Interviewer: What is the target, and where is the site?

Designer: It is a head-tail joining protein from Halomonas. The binder, a nanobody, is modelled against a patch of strands, loops and a short helical stretch. All structures and binding outcomes here come from computation, and none is measured.

Interviewer: The target sequence is: MSFSDLSDRLDEAVMEHLADTQSGTYTPATGDPVTLPVIVERDVERTVGGYQGTVVERRTELSVLLADLPDAKRGETITVGSDTWVLETPLANDGRWITWKVKPERP

The starting nanobody is: QVQLQESGGGLVQAGGSLRLSCAASGSVSSIDIPTWYRQAPGKQREWVATMLENGKIVYASSVEGRFTLSRDNAKNTVYLQMNSLKPEDTAVYYCNLYIGLTAYWGQGTQVTVSS

In silico complex, binder last:
Amino acid sequence: MSFSDLSDRLDEAVMEHLADTQSGTYTPATGDPVTLPVIVERDVERTVGGYQGTVVERRTELSVLLADLPDAKRGETITVGSDTWVLETPLANDGRWITWKVKPERP
Amino acid sequence: QVQLQESGGGLVQAGGSLRLSCAASGSVSSIDIPTWYRQAPGKQREWVATMLENGKIVYASSVEGRFTLSRDNAKNTVYLQMNSLKPEDTAVYYCNLYIGLTAYWGQGTQVTVSS
């Protein structure tokens, strides 16, 4: 396996993460809905630290571009296909993408 | 620094085609996440198409199948090929892209589709 092959495999892992990219609709608390590209990663297991120590959490993560949605708030929704996701907690911002922990609007 | 210059807009009859260009000049290292938006009079800006870092392209449903986003890295230029144009495609079209962590915006180019 060459360096080129290893680099291709790492890029493939990133592409698999982005494979769930779809057109979505953001519904703000006020104003008109906005269509944007959305990345959804379902059933992700994460190790989460808290005041009571470390736990394993299974969650859905949703990423959008800063350029599309710099002002999103907890409680607002994004619909992708037939699924509507409620924004819970901002998890990461790499300067281009903002990733949110989300829950389904209806359990 | 970096400047974006959009071009290719104009007046076209319904059913026609236009190709928009967004050329980046200056200290351009690598272009990421090229995106097109449009804004019609009296409406909010609408997302049109985005090319992700992995090369996947996502389109708004209103343009999918009619518009094609592409790029030419040798010229640091991003294109939007617009076919089967409709009067509802009338808008100012803006390009956006990242160089490093900085997002850059073009000034916009007018597209007018007559019926």

How do they meet?

Designer: Numbering each chain sequentially, binder Asp32 and Glu53 form salt bridges with target Arg96, which binder Ile33 and Tyr98 also touch. CDR2 lies against target Thr21, Gln22 and Trp97. In the binder's framework, Trp47 covers target Ser23 and Thr35 through Pro37, while Tyr37 hydrogen-bonds to target Asp68.

Interviewer: That is our first working design. Does mutating it with Glu53→Asp/Val58→Asn compromise recognition?

Designer: Yes, predicted recognition is compromised. Glu53 reaches both target Arg96 and Trp97, and Val58 rests on target Thr21 and Gln22. The variant has no reliable pose, but aspartate may fall short, and polar asparagine may pack poorly.

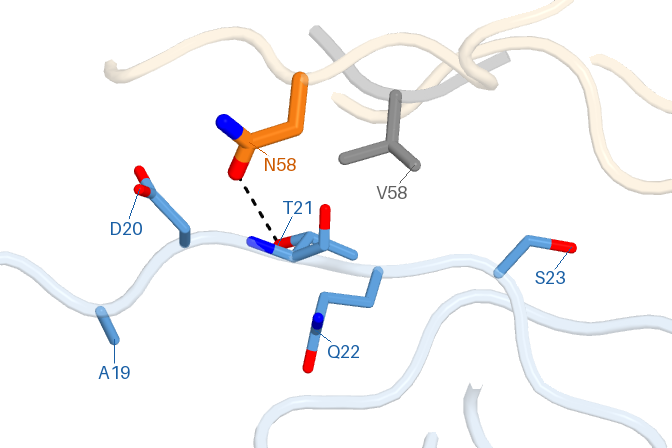
Val58→Asn beside target Thr21 and Gln22, with the old side chain gray, the new one orange and target residues blue. Throughout, dashed lines are the polar contacts of just the one model drawn; a bond that most other predictions lack is treated as absent in the text.

Interviewer: Does Val58→Ile/Tyr98→His lose or gain affinity?

Designer: It loses predicted affinity. Its placement is uncertain, though isoleucine could crowd target Thr21 and Gln22, and histidine offers target Arg96 a smaller ring.

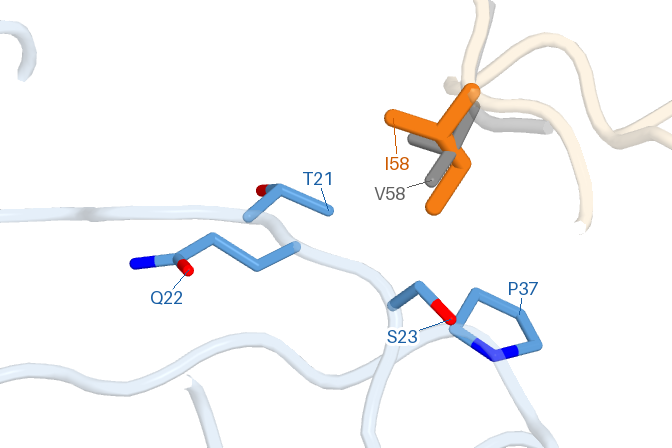
Val58→Ile with target Thr21, Gln22, Ser23 and Pro37.

Interviewer: Would Val58→Leu/Tyr98→Arg bind weaker or stronger?

Designer: Much weaker, the model predicts. The new contacts are unresolved, but arginine would bring positive charge where tyrosine leans on target Arg96. Leucine's different shape may also matter.

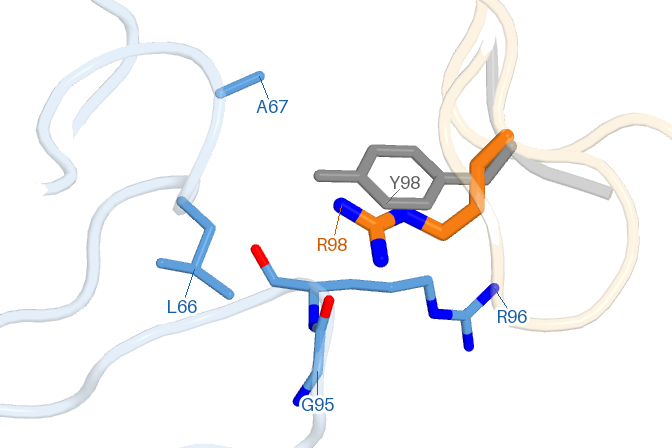
Tyr98→Arg, overlaid on the working design's pose, near target Ala67 and Arg96.

Interviewer: Would you keep Glu53→Thr/Asn96→Asp or drop it?

Designer: Drop it; predicted binding suffers badly. Threonine cannot replace the salt bridge to target Arg96, and binder Asn96, which only grazes target Ala67, becomes charged. Without a dependable pose, either cause is conjecture.

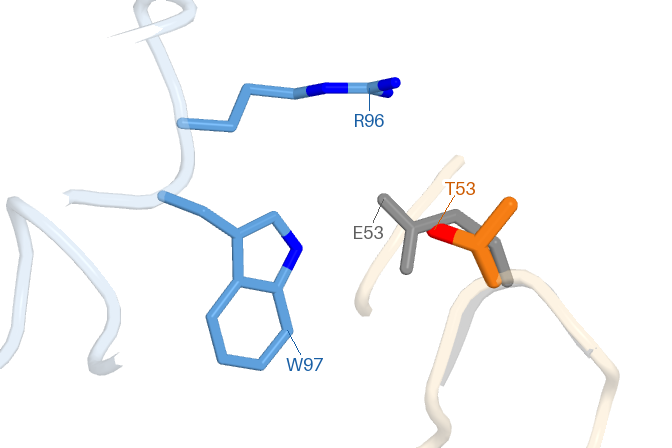
Glu53→Thr, overlaid on the working design's pose, beside target Arg96 and Trp97.

Interviewer: How does Pro34→Ala/Lys56→Phe fare?

Designer: It fares better in the prediction and becomes the working design. Phe56 gives up lysine's hydrogen bond to the target Thr21 backbone but still lies against that residue. Binder Thr50 now meets target Pro37, and binder Tyr98 adds packing and a backbone hydrogen bond at target Ala67. Position 34 has no stable target contact before or after, so any effect there is probably indirect. Neither mutation can be credited alone.

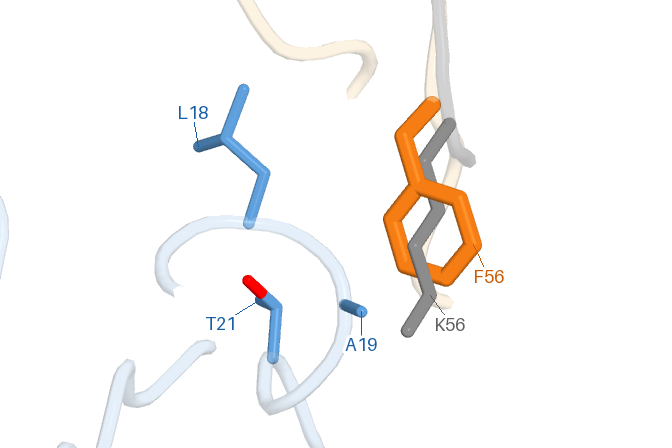
Lys56→Phe with target Leu18, Ala19 and Thr21.

Interviewer: Assess whether Val58→Gln/Tyr59→Lys damages binding.

Designer: It does; computed binding suffers greatly. No trustworthy pose emerges. Tyr59 only brushes target Ser23, so I suspect the loss of compact valine against target Thr21 and Gln22, though the added charge could contribute.

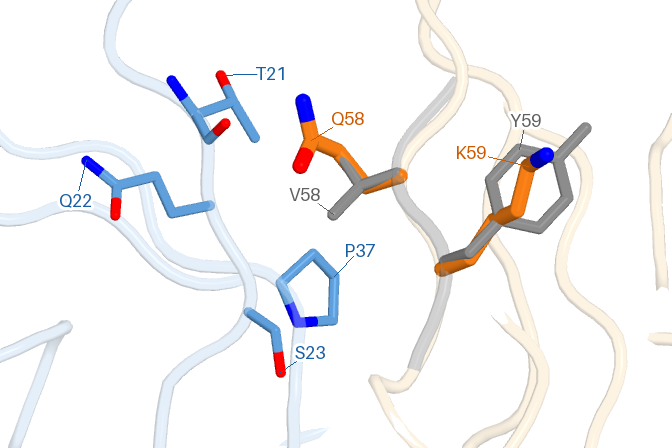
Val58→Gln/Tyr59→Lys, overlaid on the working design's pose, near target Thr21, Gln22 and Ser23.

Interviewer: Does Ile33→Phe/Phe56→Leu compromise recognition?

Designer: Yes, severely, in the model. Ile33 nestles among target Leu65, Arg96 and Trp97, where a ring may not fit, and leucine may cover target Thr21 less well. The variant's geometry is uncertain.

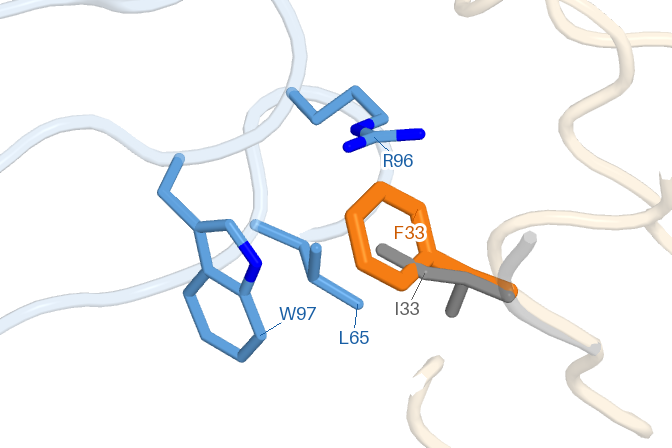
Ile33→Phe, overlaid on the working design's pose, among target Leu65, Arg96 and Trp97.

Interviewer: Does Glu53→Tyr/Gly100→Asp lose or gain affinity?

Designer: It loses a great deal of predicted affinity. Tyr53 lies against target Met15 and Leu18, giving up glutamate's bonds to target Arg96 and Trp97. Gly100's backbone hydrogen bond to that arginine disappears, with Asp100 scarcely reaching it. Binder Asp32 and Ile33 stop packing against it too, which suggests that the whole grip on the arginine loosens.

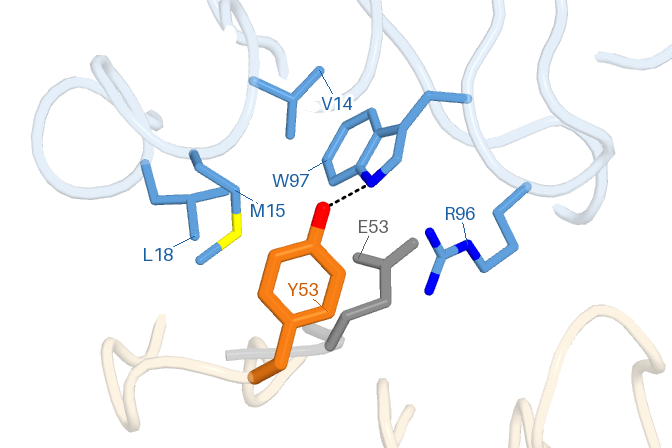
Glu53→Tyr with target Met15, Leu18, Arg96 and Trp97.

Interviewer: Would Ile33→Glu/Phe56→Tyr bind weaker or stronger?

Designer: Far weaker, by prediction, and with no settled pose. Although target Arg96 is nearby, burying glutamate against target Leu65 and Trp97 is probably costly. The effect of the extra hydroxyl near target Thr21 cannot be separated out.

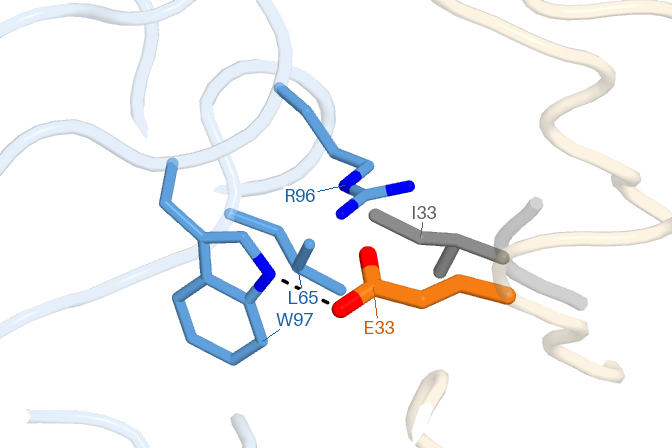
Ile33→Glu with target Leu65, Arg96 and Trp97.

Interviewer: Would you keep Asn54→Ile/Tyr98→Asp?

Designer: Drop it; modelled binding falls sharply. Asn54 touches target Leu18, while Tyr98 spans target Ala67 and Arg96. The new contacts are unclear, but aspartate's charge seems a poor substitute for that broad ring.

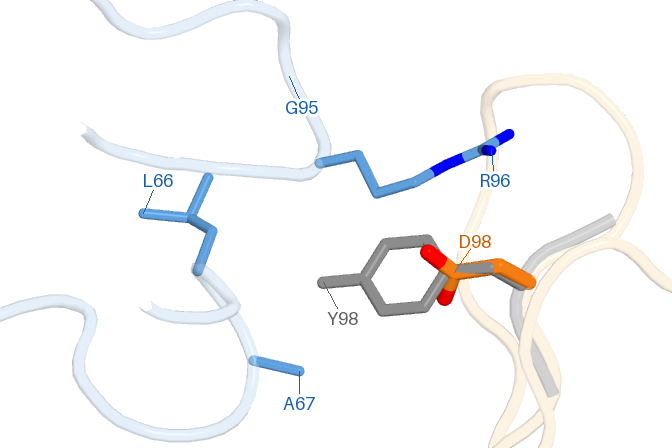
Tyr98→Asp with target Leu66, Ala67, Gly95 and Arg96.

Interviewer: How does Leu52→Gly/Tyr98→Phe fare?

Designer: It fares worse in the model. Glycine loses leucine's packing against target Thr21 and Trp97. Phe98 still meets target Arg96, but loses the packing and hydrogen bond at target Ala67, presumably for want of the hydroxyl. Binder Gly100 also loses its bond to the arginine.

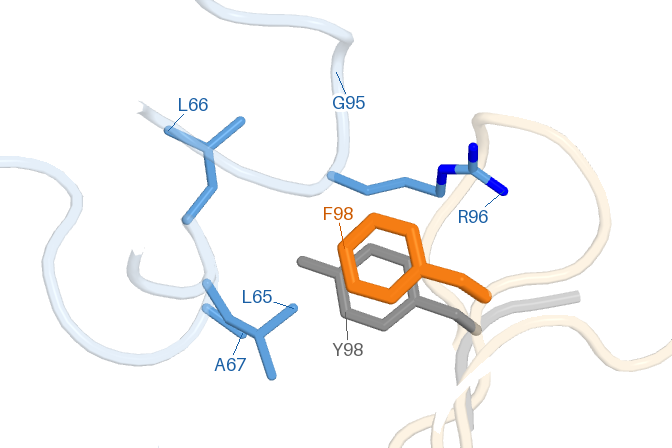
Tyr98→Phe beside target Ala67 and Arg96.

Interviewer: Assess whether Glu53→Ser/Phe56→Lys damages binding.

Designer: It does; predicted binding suffers. Ser53 merely skims target Met15 and Leu18, leaving target Arg96 and Trp97. The restored lysine hydrogen-bonds to the backbone of target Ala19 and Thr21, apparently without making up the difference.

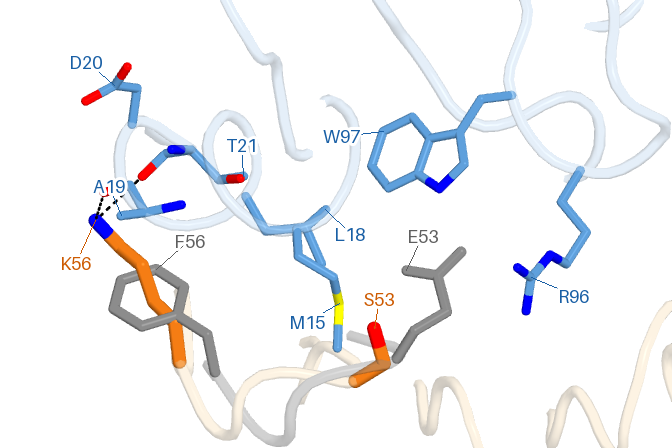
Glu53→Ser/Phe56→Lys with target Ala19, Thr21, Arg96 and Trp97.

Interviewer: Does Asp32→Glu/Asn54→Asp compromise recognition?

Designer: No, predicted recognition improves, and both mutations join the working design. Glu32 stays against target Arg96 but lacks the earlier salt bridge, Asp54 touches target Leu18 as asparagine does, and binder Thr50 leaves target Pro37. These contacts do not explain the gain.

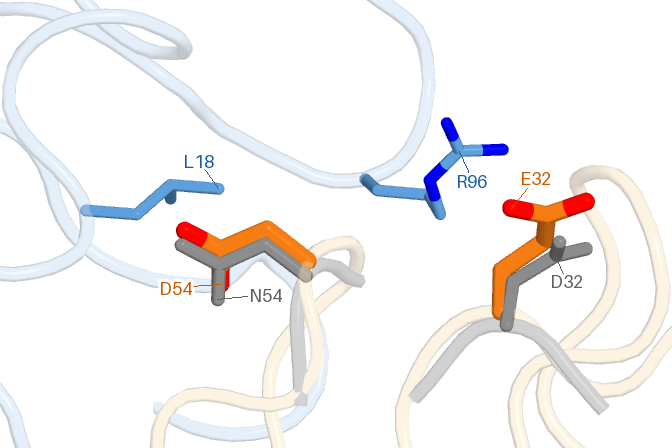
Asp32→Glu/Asn54→Asp with target Leu18 and Arg96.

Interviewer: Does Tyr98→Pro/Gly100→Ser lose or gain affinity?

Designer: It loses heavily in computed affinity, with no credible pose. Proline removes the aromatic side chain spanning target Ala67 and Arg96, and either mutation could distort the backbone through which Gly100 bonds to that arginine.

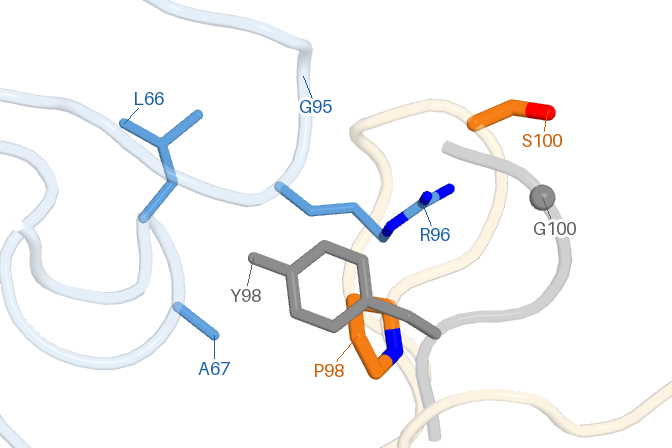
Tyr98→Pro/Gly100→Ser, overlaid on the working design's pose, near target Ala67 and Arg96.

Interviewer: Would Asp54→Ser/Asn96→Ser bind weaker or stronger?

Designer: Much weaker is the prediction. Asp54 rests on target Leu18, while binder Asn96 hardly reaches target Ala67. Losing aspartate's packing or charge may matter, but the variant cannot be placed well enough to tell.

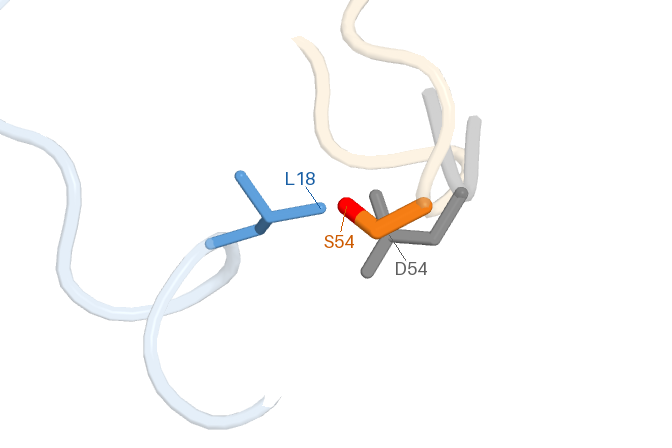
Asp54→Ser, overlaid on the working design's pose, beside target Leu18.

Interviewer: Would you keep Leu52→Val/Asn96→Ser or drop it?

Designer: Keep it as the working design; predicted binding improves. Val52 retains contact with target Trp97 while releasing target Leu18 and Thr21, and binder Thr50 regains target Pro37. Perhaps the smaller residue lets CDR2 settle better. Binder Ser96 makes no lasting target contact, and its presence here points to Asp54→Ser as the previous trial's likelier problem.

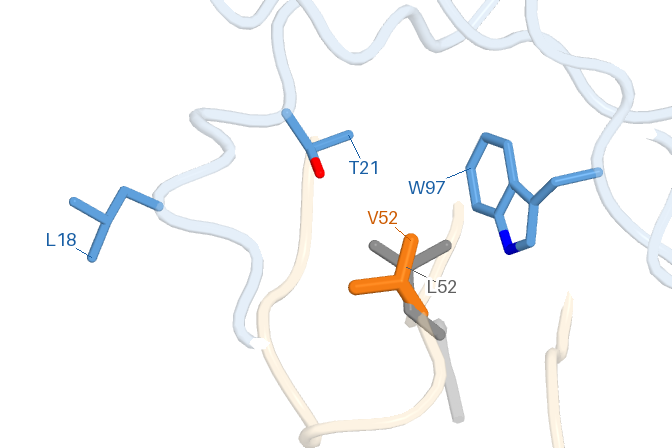
Leu52→Val with target Leu18, Thr21 and Trp97.

Interviewer: Which design is best overall?

Designer: The one carrying Asp32→Glu/Pro34→Ala/Leu52→Val/Asn54→Asp/Lys56→Phe/Asn96→Ser. It is predicted to bind far better than the start, with a confidently modelled interface.

Its sequence is: QVQLQESGGGLVQAGGSLRLSCAASGSVSSIEIATWYRQAPGKQREWVATMVEDGFIVYASSVEGRFTLSRDNAKNTVYLQMNSLKPEDTAVYYCSLYIGLTAYWGQGTQVTVSS

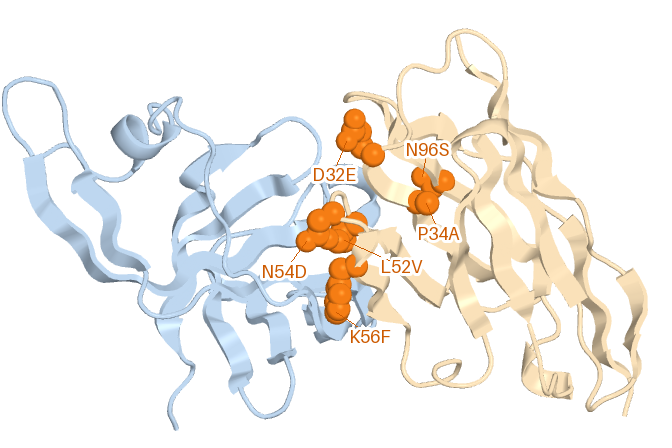
The final complex, with the target pale blue, the binder pale orange and side chains that differ from the start as orange spheres.

Interviewer: What does this target want from a binder?

Designer: Every trial pairs two mutations, so individual preferences are inferred. The predictions favor surrounding target Arg96 and Trp97 with binder Glu53 for charge and reach, Ile33 and Val52 for compact hydrophobic packing, and Gly100 for a backbone hydrogen bond, supported by Glu32 and Leu101. Binder Tyr98 links that arginine to target Ala67, apparently using both ring and hydroxyl.

Around target Thr21, they favor aromatic Phe56 and small, branched Val58 in the binder, with Asp54 retained nearby. Framework Trp47 and Tyr37 keep their contacts but are untested.

The predictions disfavor variants that replace binder Glu53, Val58, Tyr98 or Gly100, put a ring or negative charge at position 33, or strip the side chain from position 52.